The target, a BadM/Rrf2 family transcriptional regulator from Mycolicibacterium: MTLSYGNGHAERSAALFNNRHLVAVVGAIAQIRNNDEFTTRRIAVATSLPDSLVRPVIQRLFTAGILEEVHRSPGPRGATYFRTAEKTGWAELKALCRTVSKGDV

The starting design, an 87-residue minibinder: QKLSKEIEKLLKKEEKEFSEVFGESLANIVRELEKRKENASPESLRKLMKYAIRFMVKLYKKPSKYGKKAAKEFLKAFKKFLKKLLQ

Predicted complex (target, then binder):
């Protein structure tokens, strides 16, 4: 079956996850090797999206337990570092988003 | 092999409570999808269903209260997504 719901993954992301950017954000996180830690800023750069659009997605994934907080840089405005948590559905979410992103096979 | 049979087999293997609560709703959608002669890639639909179900099961089995809520909300969105594919 060709997944022909809309022409881009943003439309499919909005339909499936109620957020136009979740599929792209998950894709960017999936490119990070060996479960290395990352910040919102790193994902924003990788997706070419503003921090303000990426941060809510990261927070949603953290609240859902898909991401875990690793540490926070010193200071009142220090960056929060995340990584994917084990046995949380991350592998399944990644595979789902990859399937949705292709559209056609 | 029929997608509905594959999905029923998958649901039998997954968490019992999840299957009892959500299994009929998912099975109904799969039967509607199978009625469409225009399924251009059954493999893509099969993968989509498999990964979505396993994702929901993983959320549902989490010890936190957020897992079950997240699984329910995802199922609602997933059903709407599948209905759009039927159009």

The site on the target combined hydrophobic helix residues, including L16, F17, L93 and L96, with charged ones such as R12, R60 and E92, and was bordered by loops. The binder faced it mainly with helices 3 and 4. Every structure and binding outcome here was computed, and none was measured.

Each candidate was made from, and compared with, the best design so far, called the parent sequence. Mutated positions always belong to the binder.

## Candidate 1

The mutations were L to W at position 45, F to R at 55 and K to H at 58, all in helix 3. L45 had rested against target M1, F55 against target E92 and L93, and K58 against target G89 and E92, forming a salt bridge with the latter.

The candidate ranked worse and could not be placed reliably on the target. Putting a charge beside a leucine or giving up the salt bridge may have hurt, but the mutations were not separated.

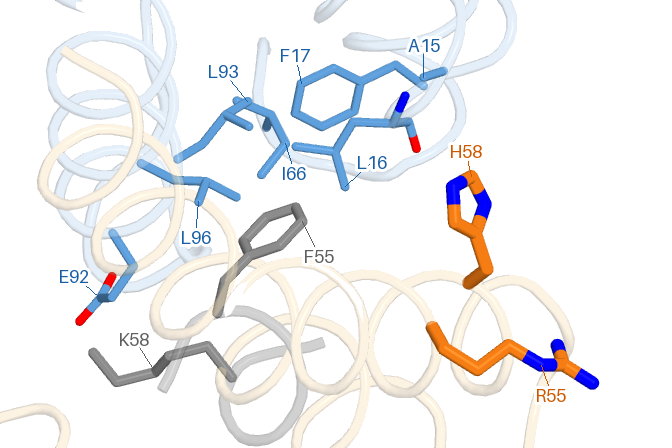
F to R at 55 and K to H at 58, overlaid on the parent's pose near target E92, L93 and L96, with old side chains gray, new ones orange and target residues blue. Only one of the repeated predictions is pictured each time, with dashes for its possible hydrogen bonds; the text goes by what most predictions agree on, which may be fewer bonds.

## Candidate 2

A to I at loop position 40 came with Y to F at 51 and F to E at 81. A40 had grazed target M1, Y51 had lain against target A95 and L96, and F81 against target R12 and L16.

This combination scored below the parent sequence, with no dependable pose. Glutamate might pair with target R12, but would cover target L16 poorly, which is one possible explanation.

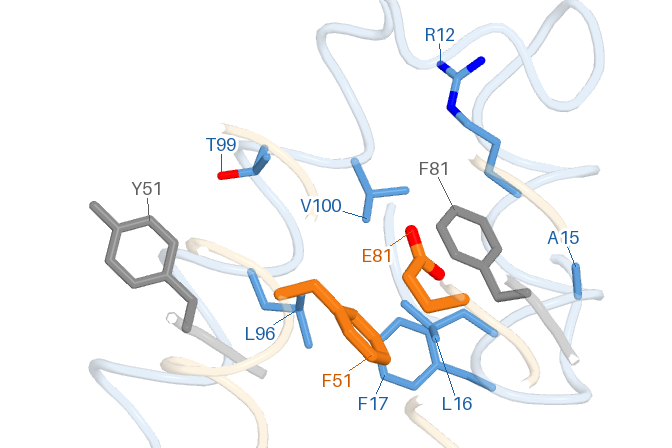
Y to F at 51 and F to E at 81, overlaid on the parent's pose near target R12, L16 and L96.

## Candidate 3

The only mutation was F to Y at position 74, in helix 4, where the ring had nestled against target L16, F17 and L96.

The variant was predicted to bind more weakly, and its placement became uncertain. Tyrosine adds just a hydroxyl, so this hydrophobic patch probably had little room for it or no partner to offer.

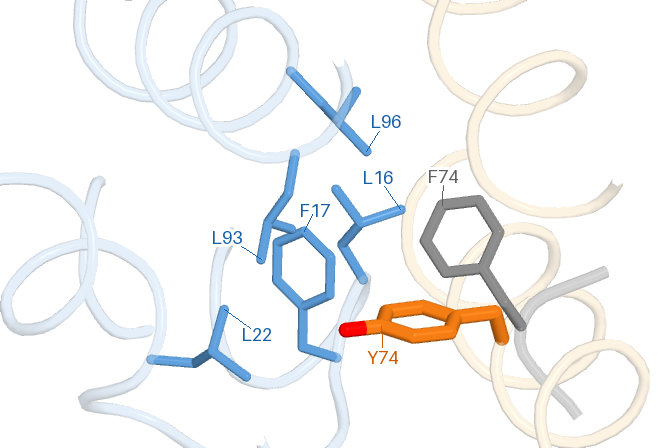
F to Y at 74, with target L16, F17 and L96.

## Candidate 4

E to Q at position 43 removed a charge from a helix 3 residue with no persistent target contact.

The ranking was essentially unchanged, and the parent sequence was kept. Q43 also stayed clear of the target, although binder K62 picked up a contact with target A64.

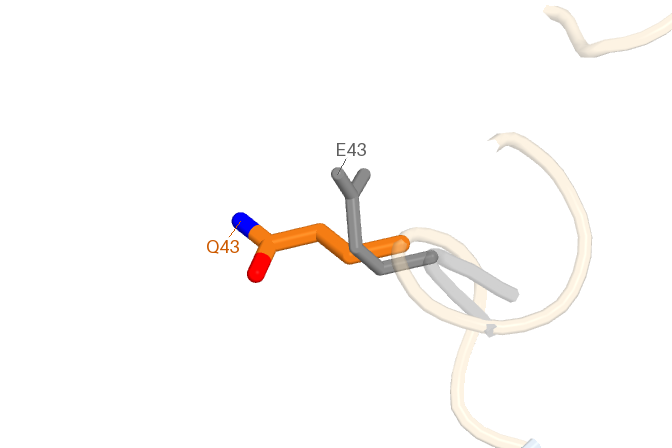
E to Q at 43, with no target residue near enough to draw.

## Candidate 5

This candidate combined P to M at position 42, L to W at 45 and F to A at 74. P42 had been away from the interface, L45 beside target M1, and F74 against target L16, F17 and L96.

It ranked worse, and no trustworthy complex emerged. Alanine would leave the patch under F74 largely uncovered, a plausible cause, though the other mutations may have contributed.

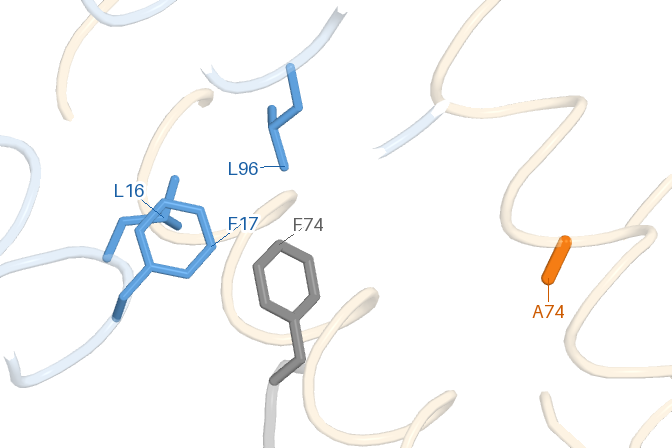
F to A at 74, overlaid on the parent's pose beside target L16, F17 and L96.

## Candidate 6

F to I at position 81 replaced the helix 4 ring that lay against target R12 and L16.

Predicted binding was worse, and the pose was no longer well defined. Hydrophobicity alone seemed insufficient: a flat ring can lie along both arginine and leucine, which the shorter, branched isoleucine may not manage.

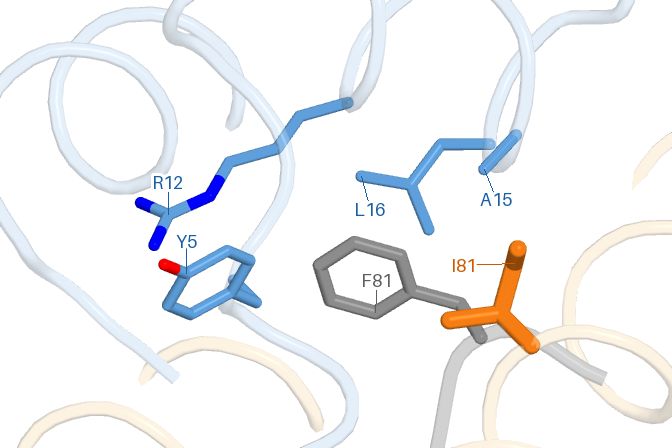
F to I at 81, with target R12, A15 and L16.

## Candidate 7

N to K at position 39 altered a loop residue that only brushed target M1.

It scored level with the parent sequence and was not retained. K39 made no lasting target contact, suggesting that the original touch mattered little.

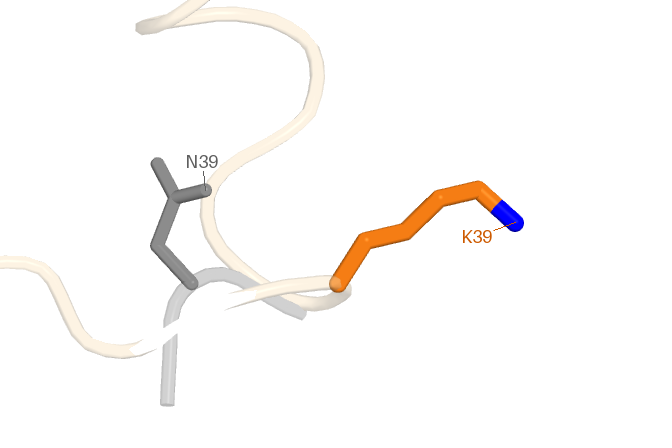
N to K at 39, with the old binder overlaid on the new pose and no target residue near enough to draw.

## Candidate 8

L to M at position 45 changed the side chain resting on target M1.

The candidate ranked about the same, so the parent sequence stayed. M45 did not maintain the contact, which implied that the target's first residue offered little grip.

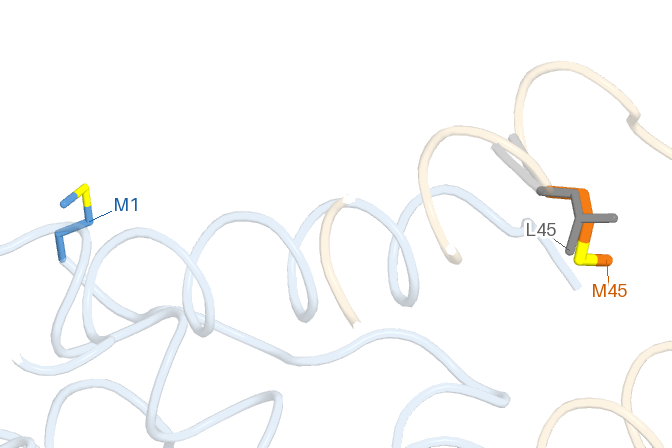
L to M at 45, with target M1.

## Candidate 9

Helix 3 received P to E at position 42, E to D at 43 and L to V at 59. Of the old residues, only L59 had reached the target, lightly touching A64.

The result scored below the parent sequence and lacked a reliable pose. Such sparse contacts did not explain the loss. Aspartate and valine both favor helices less than the residues they replaced, which may have mattered.

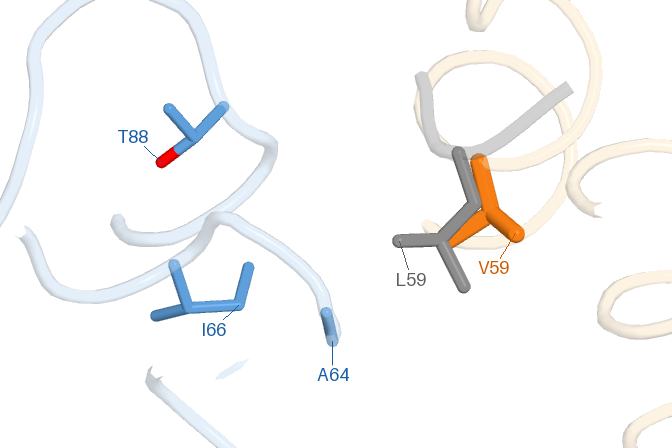
L to V at 59, with target A64, I66 and T88.

## Candidate 10

Y to P at position 66 changed a residue early in helix 4 that skimmed target T63.

The candidate was predicted to bind better and became the parent sequence. P66 skimmed target T63 just as before, so contacts did not account for the gain. Proline can suit the start of a helix and may have steadied the backbone.

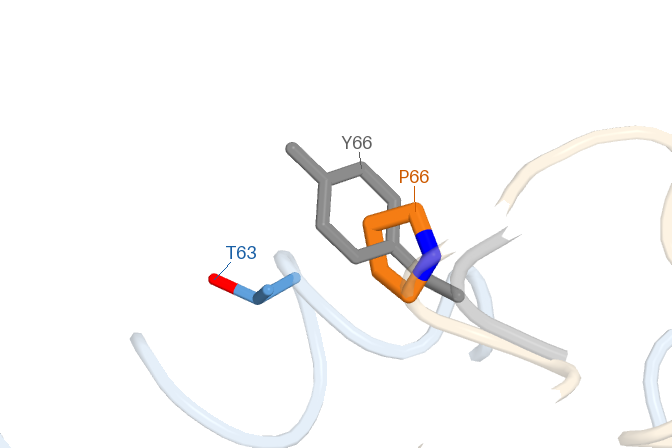
Y to P at 66, with target T63.

## Candidate 11

A to F at position 70 enlarged a helix 4 residue that had no regular contact with the target.

This design ranked far better and was carried forward. F70 settled against target F17, R60 and A64, apparently filling space that alanine could not reach. Binder E73 also gained a salt bridge with target R60, and binder K80 a backbone hydrogen bond to target Y5, while binder L85 lost contact with target V105.

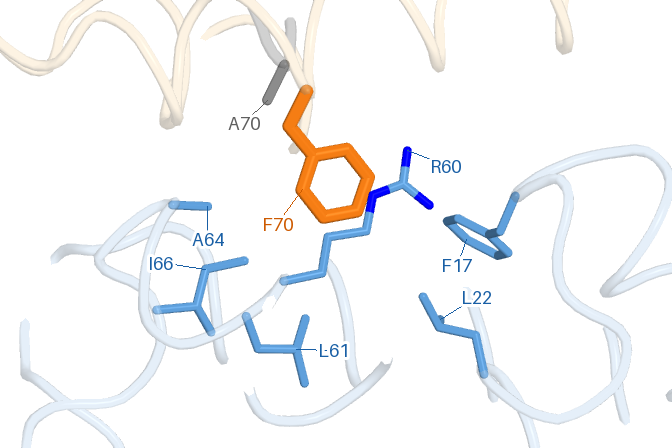
A to F at 70, with target F17, R60 and A64.

## Candidate 12

The mutations were L to F at position 59, K to E at 62 and F to Q at 70. In the parent sequence, L59 had leaned on target I66, K62 had grazed target T88, and F70 had covered target F17, R60 and A64.

The candidate scored far below its parent, with no credible placement. Losing the ring at 70 was a likely contributor, though crowding at 59 or charge reversal at 62 could not be excluded.

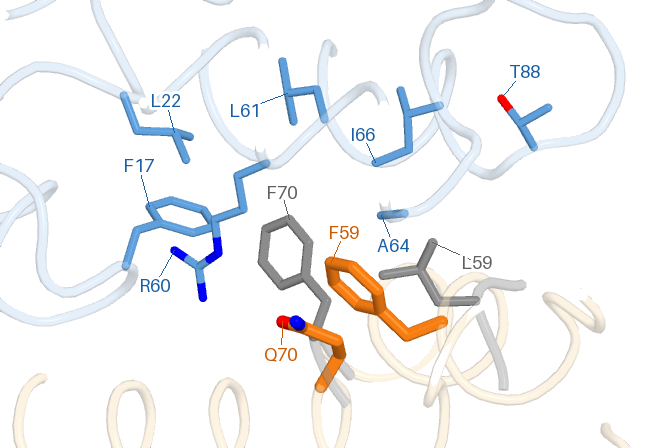
F to Q at 70 and L to F at 59, overlaid on the parent's pose near target F17, R60, A64 and I66.

## Candidate 13

S to N at loop position 41 accompanied A to N at 77 and F to Y at 81. S41 had made no consistent contact, A77 had touched target L16, and F81 now lay against target L3, Y5 and L16.

The combination was predicted to bind more tightly and became the parent sequence. N41 met target D104 and formed a backbone-to-backbone hydrogen bond with it, while binder S44 also hydrogen-bonded to that aspartate. N77 stayed against target L16 and bonded to its backbone. Y81 lay on target R12, A15 and L16, donating or accepting hydrogen bonds with target R12 and the backbone of target V105. Binder K80 and K84 lost their contacts with target Y5.

Adding hydrogen bonds while keeping a ring at 81 probably helped, but no single mutation could be credited.

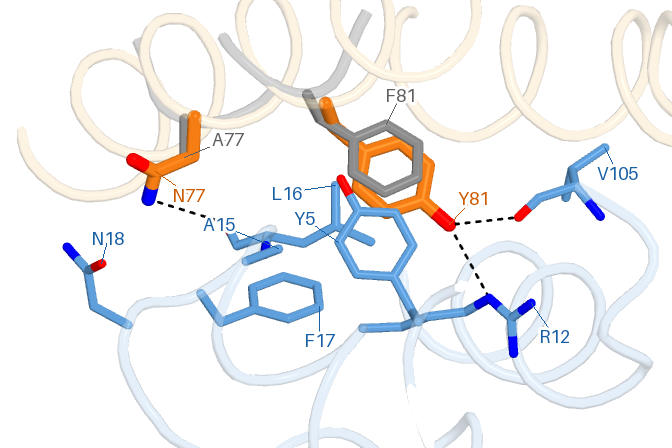
F to Y at 81 and A to N at 77, with target R12, A15, L16 and V105.

## Candidate 14

This candidate carried K to A at position 9, L to I at 45 and S to T at 64. K9, in helix 1, had been off the interface. L45 had brushed target V105, and loop residue S64 had brushed target T63 and A64.

It ranked worse. The contacts were unchanged and offered no explanation.

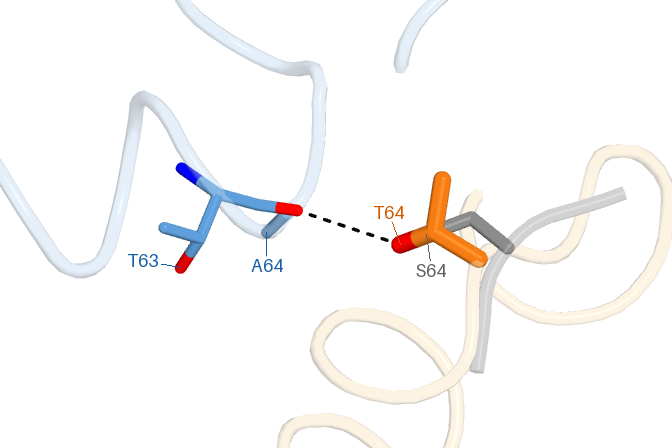
S to T at 64, with target T63 and A64.

## Candidate 15

F to W at position 74 enlarged the ring sitting on target L16, F17 and L96.

The variant was predicted to bind worse. W74 kept those partners and hydrogen-bonded to the backbone of target L16, while binder S44 and F55 gained contacts. However, binder N77 lost its own bond to that backbone, binder F70 left target F17, and binder E73 lost its salt bridge with target R60. The larger ring seemed to fit at its neighbors' expense.

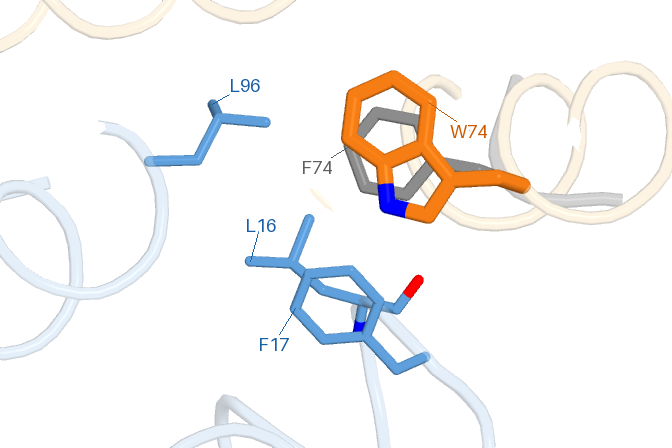
F to W at 74, with target L16, F17 and L96.

## Candidate 16

The mutations were I to T at position 29, Y to A at 51 and F to L at 74. I29, in helix 2, had no sustained target contact. Y51 had covered target A95 and L96, and F74 target L16, F17 and L96.

The candidate scored below the parent sequence. A51 no longer reached target A95, and L74 no longer reached target L96. Binder L48, F55 and F78 gained contacts, but binder N41 and S44 lost interactions with target D104, and binder R54 with target E92. Thinner coverage of the hydrophobic surface was a likely cause, though no mutation was isolated.

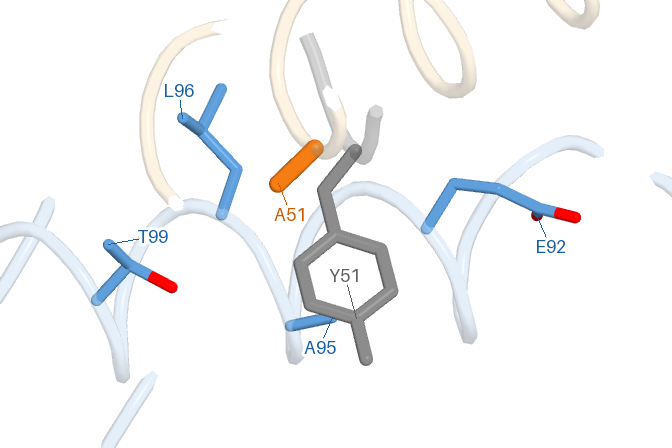
Y to A at 51, with target E92, A95, L96 and T99.

## What the target wants

The best design was candidate 13: QKLSKEIEKLLKKEEKEFSEVFGESLANIVRELEKRKENANPESLRKLMKYAIRFMVKLYKKPSKPGKKFAKEFLKNFKKYLKKLLQ

It ranked far better than the start, with a confidently predicted interface. It carried Y to P at position 66, A to F at 70, S to N at 41, A to N at 77 and F to Y at 81.

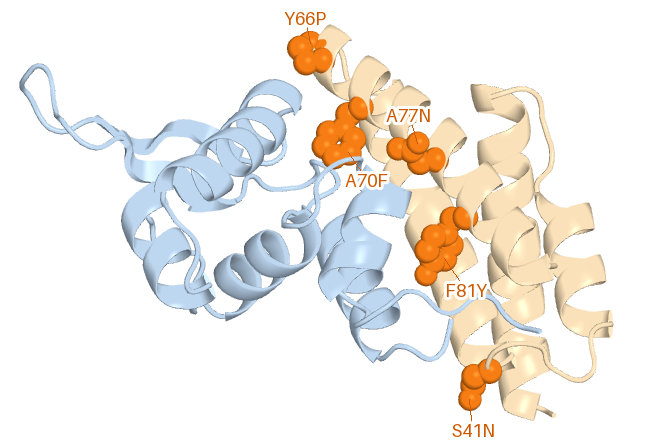
The final complex, with the target pale blue, the binder pale orange and side chains that differ from the start as orange spheres.

The predictions favored aromatic side chains along helix 4: phenylalanine at 70 against target F17 and R60, phenylalanine at 74 against target L16, F17 and L96, and a ring at 81 over target R12 and L16. Proline was favored at 66. On helix 3, Y51 covered target A95 and L96, and F55 met target I66, G89 and L93, although neither was mutated alone.

Polar contacts surrounded this core in the model. Binder K58 and E73 formed salt bridges with target E92 and R60, respectively. Binder N41 and S44 hydrogen-bonded to target D104, binder N77 to the backbone of target L16, and binder Y81 to target R12.

The predictions argued against giving up the ring at 70 or 81, and against replacing F74, where smaller, larger and more polar residues appeared only in candidates that ranked worse. Single mutations at the peripheral positions 39, 43 and 45 offered no predicted gain.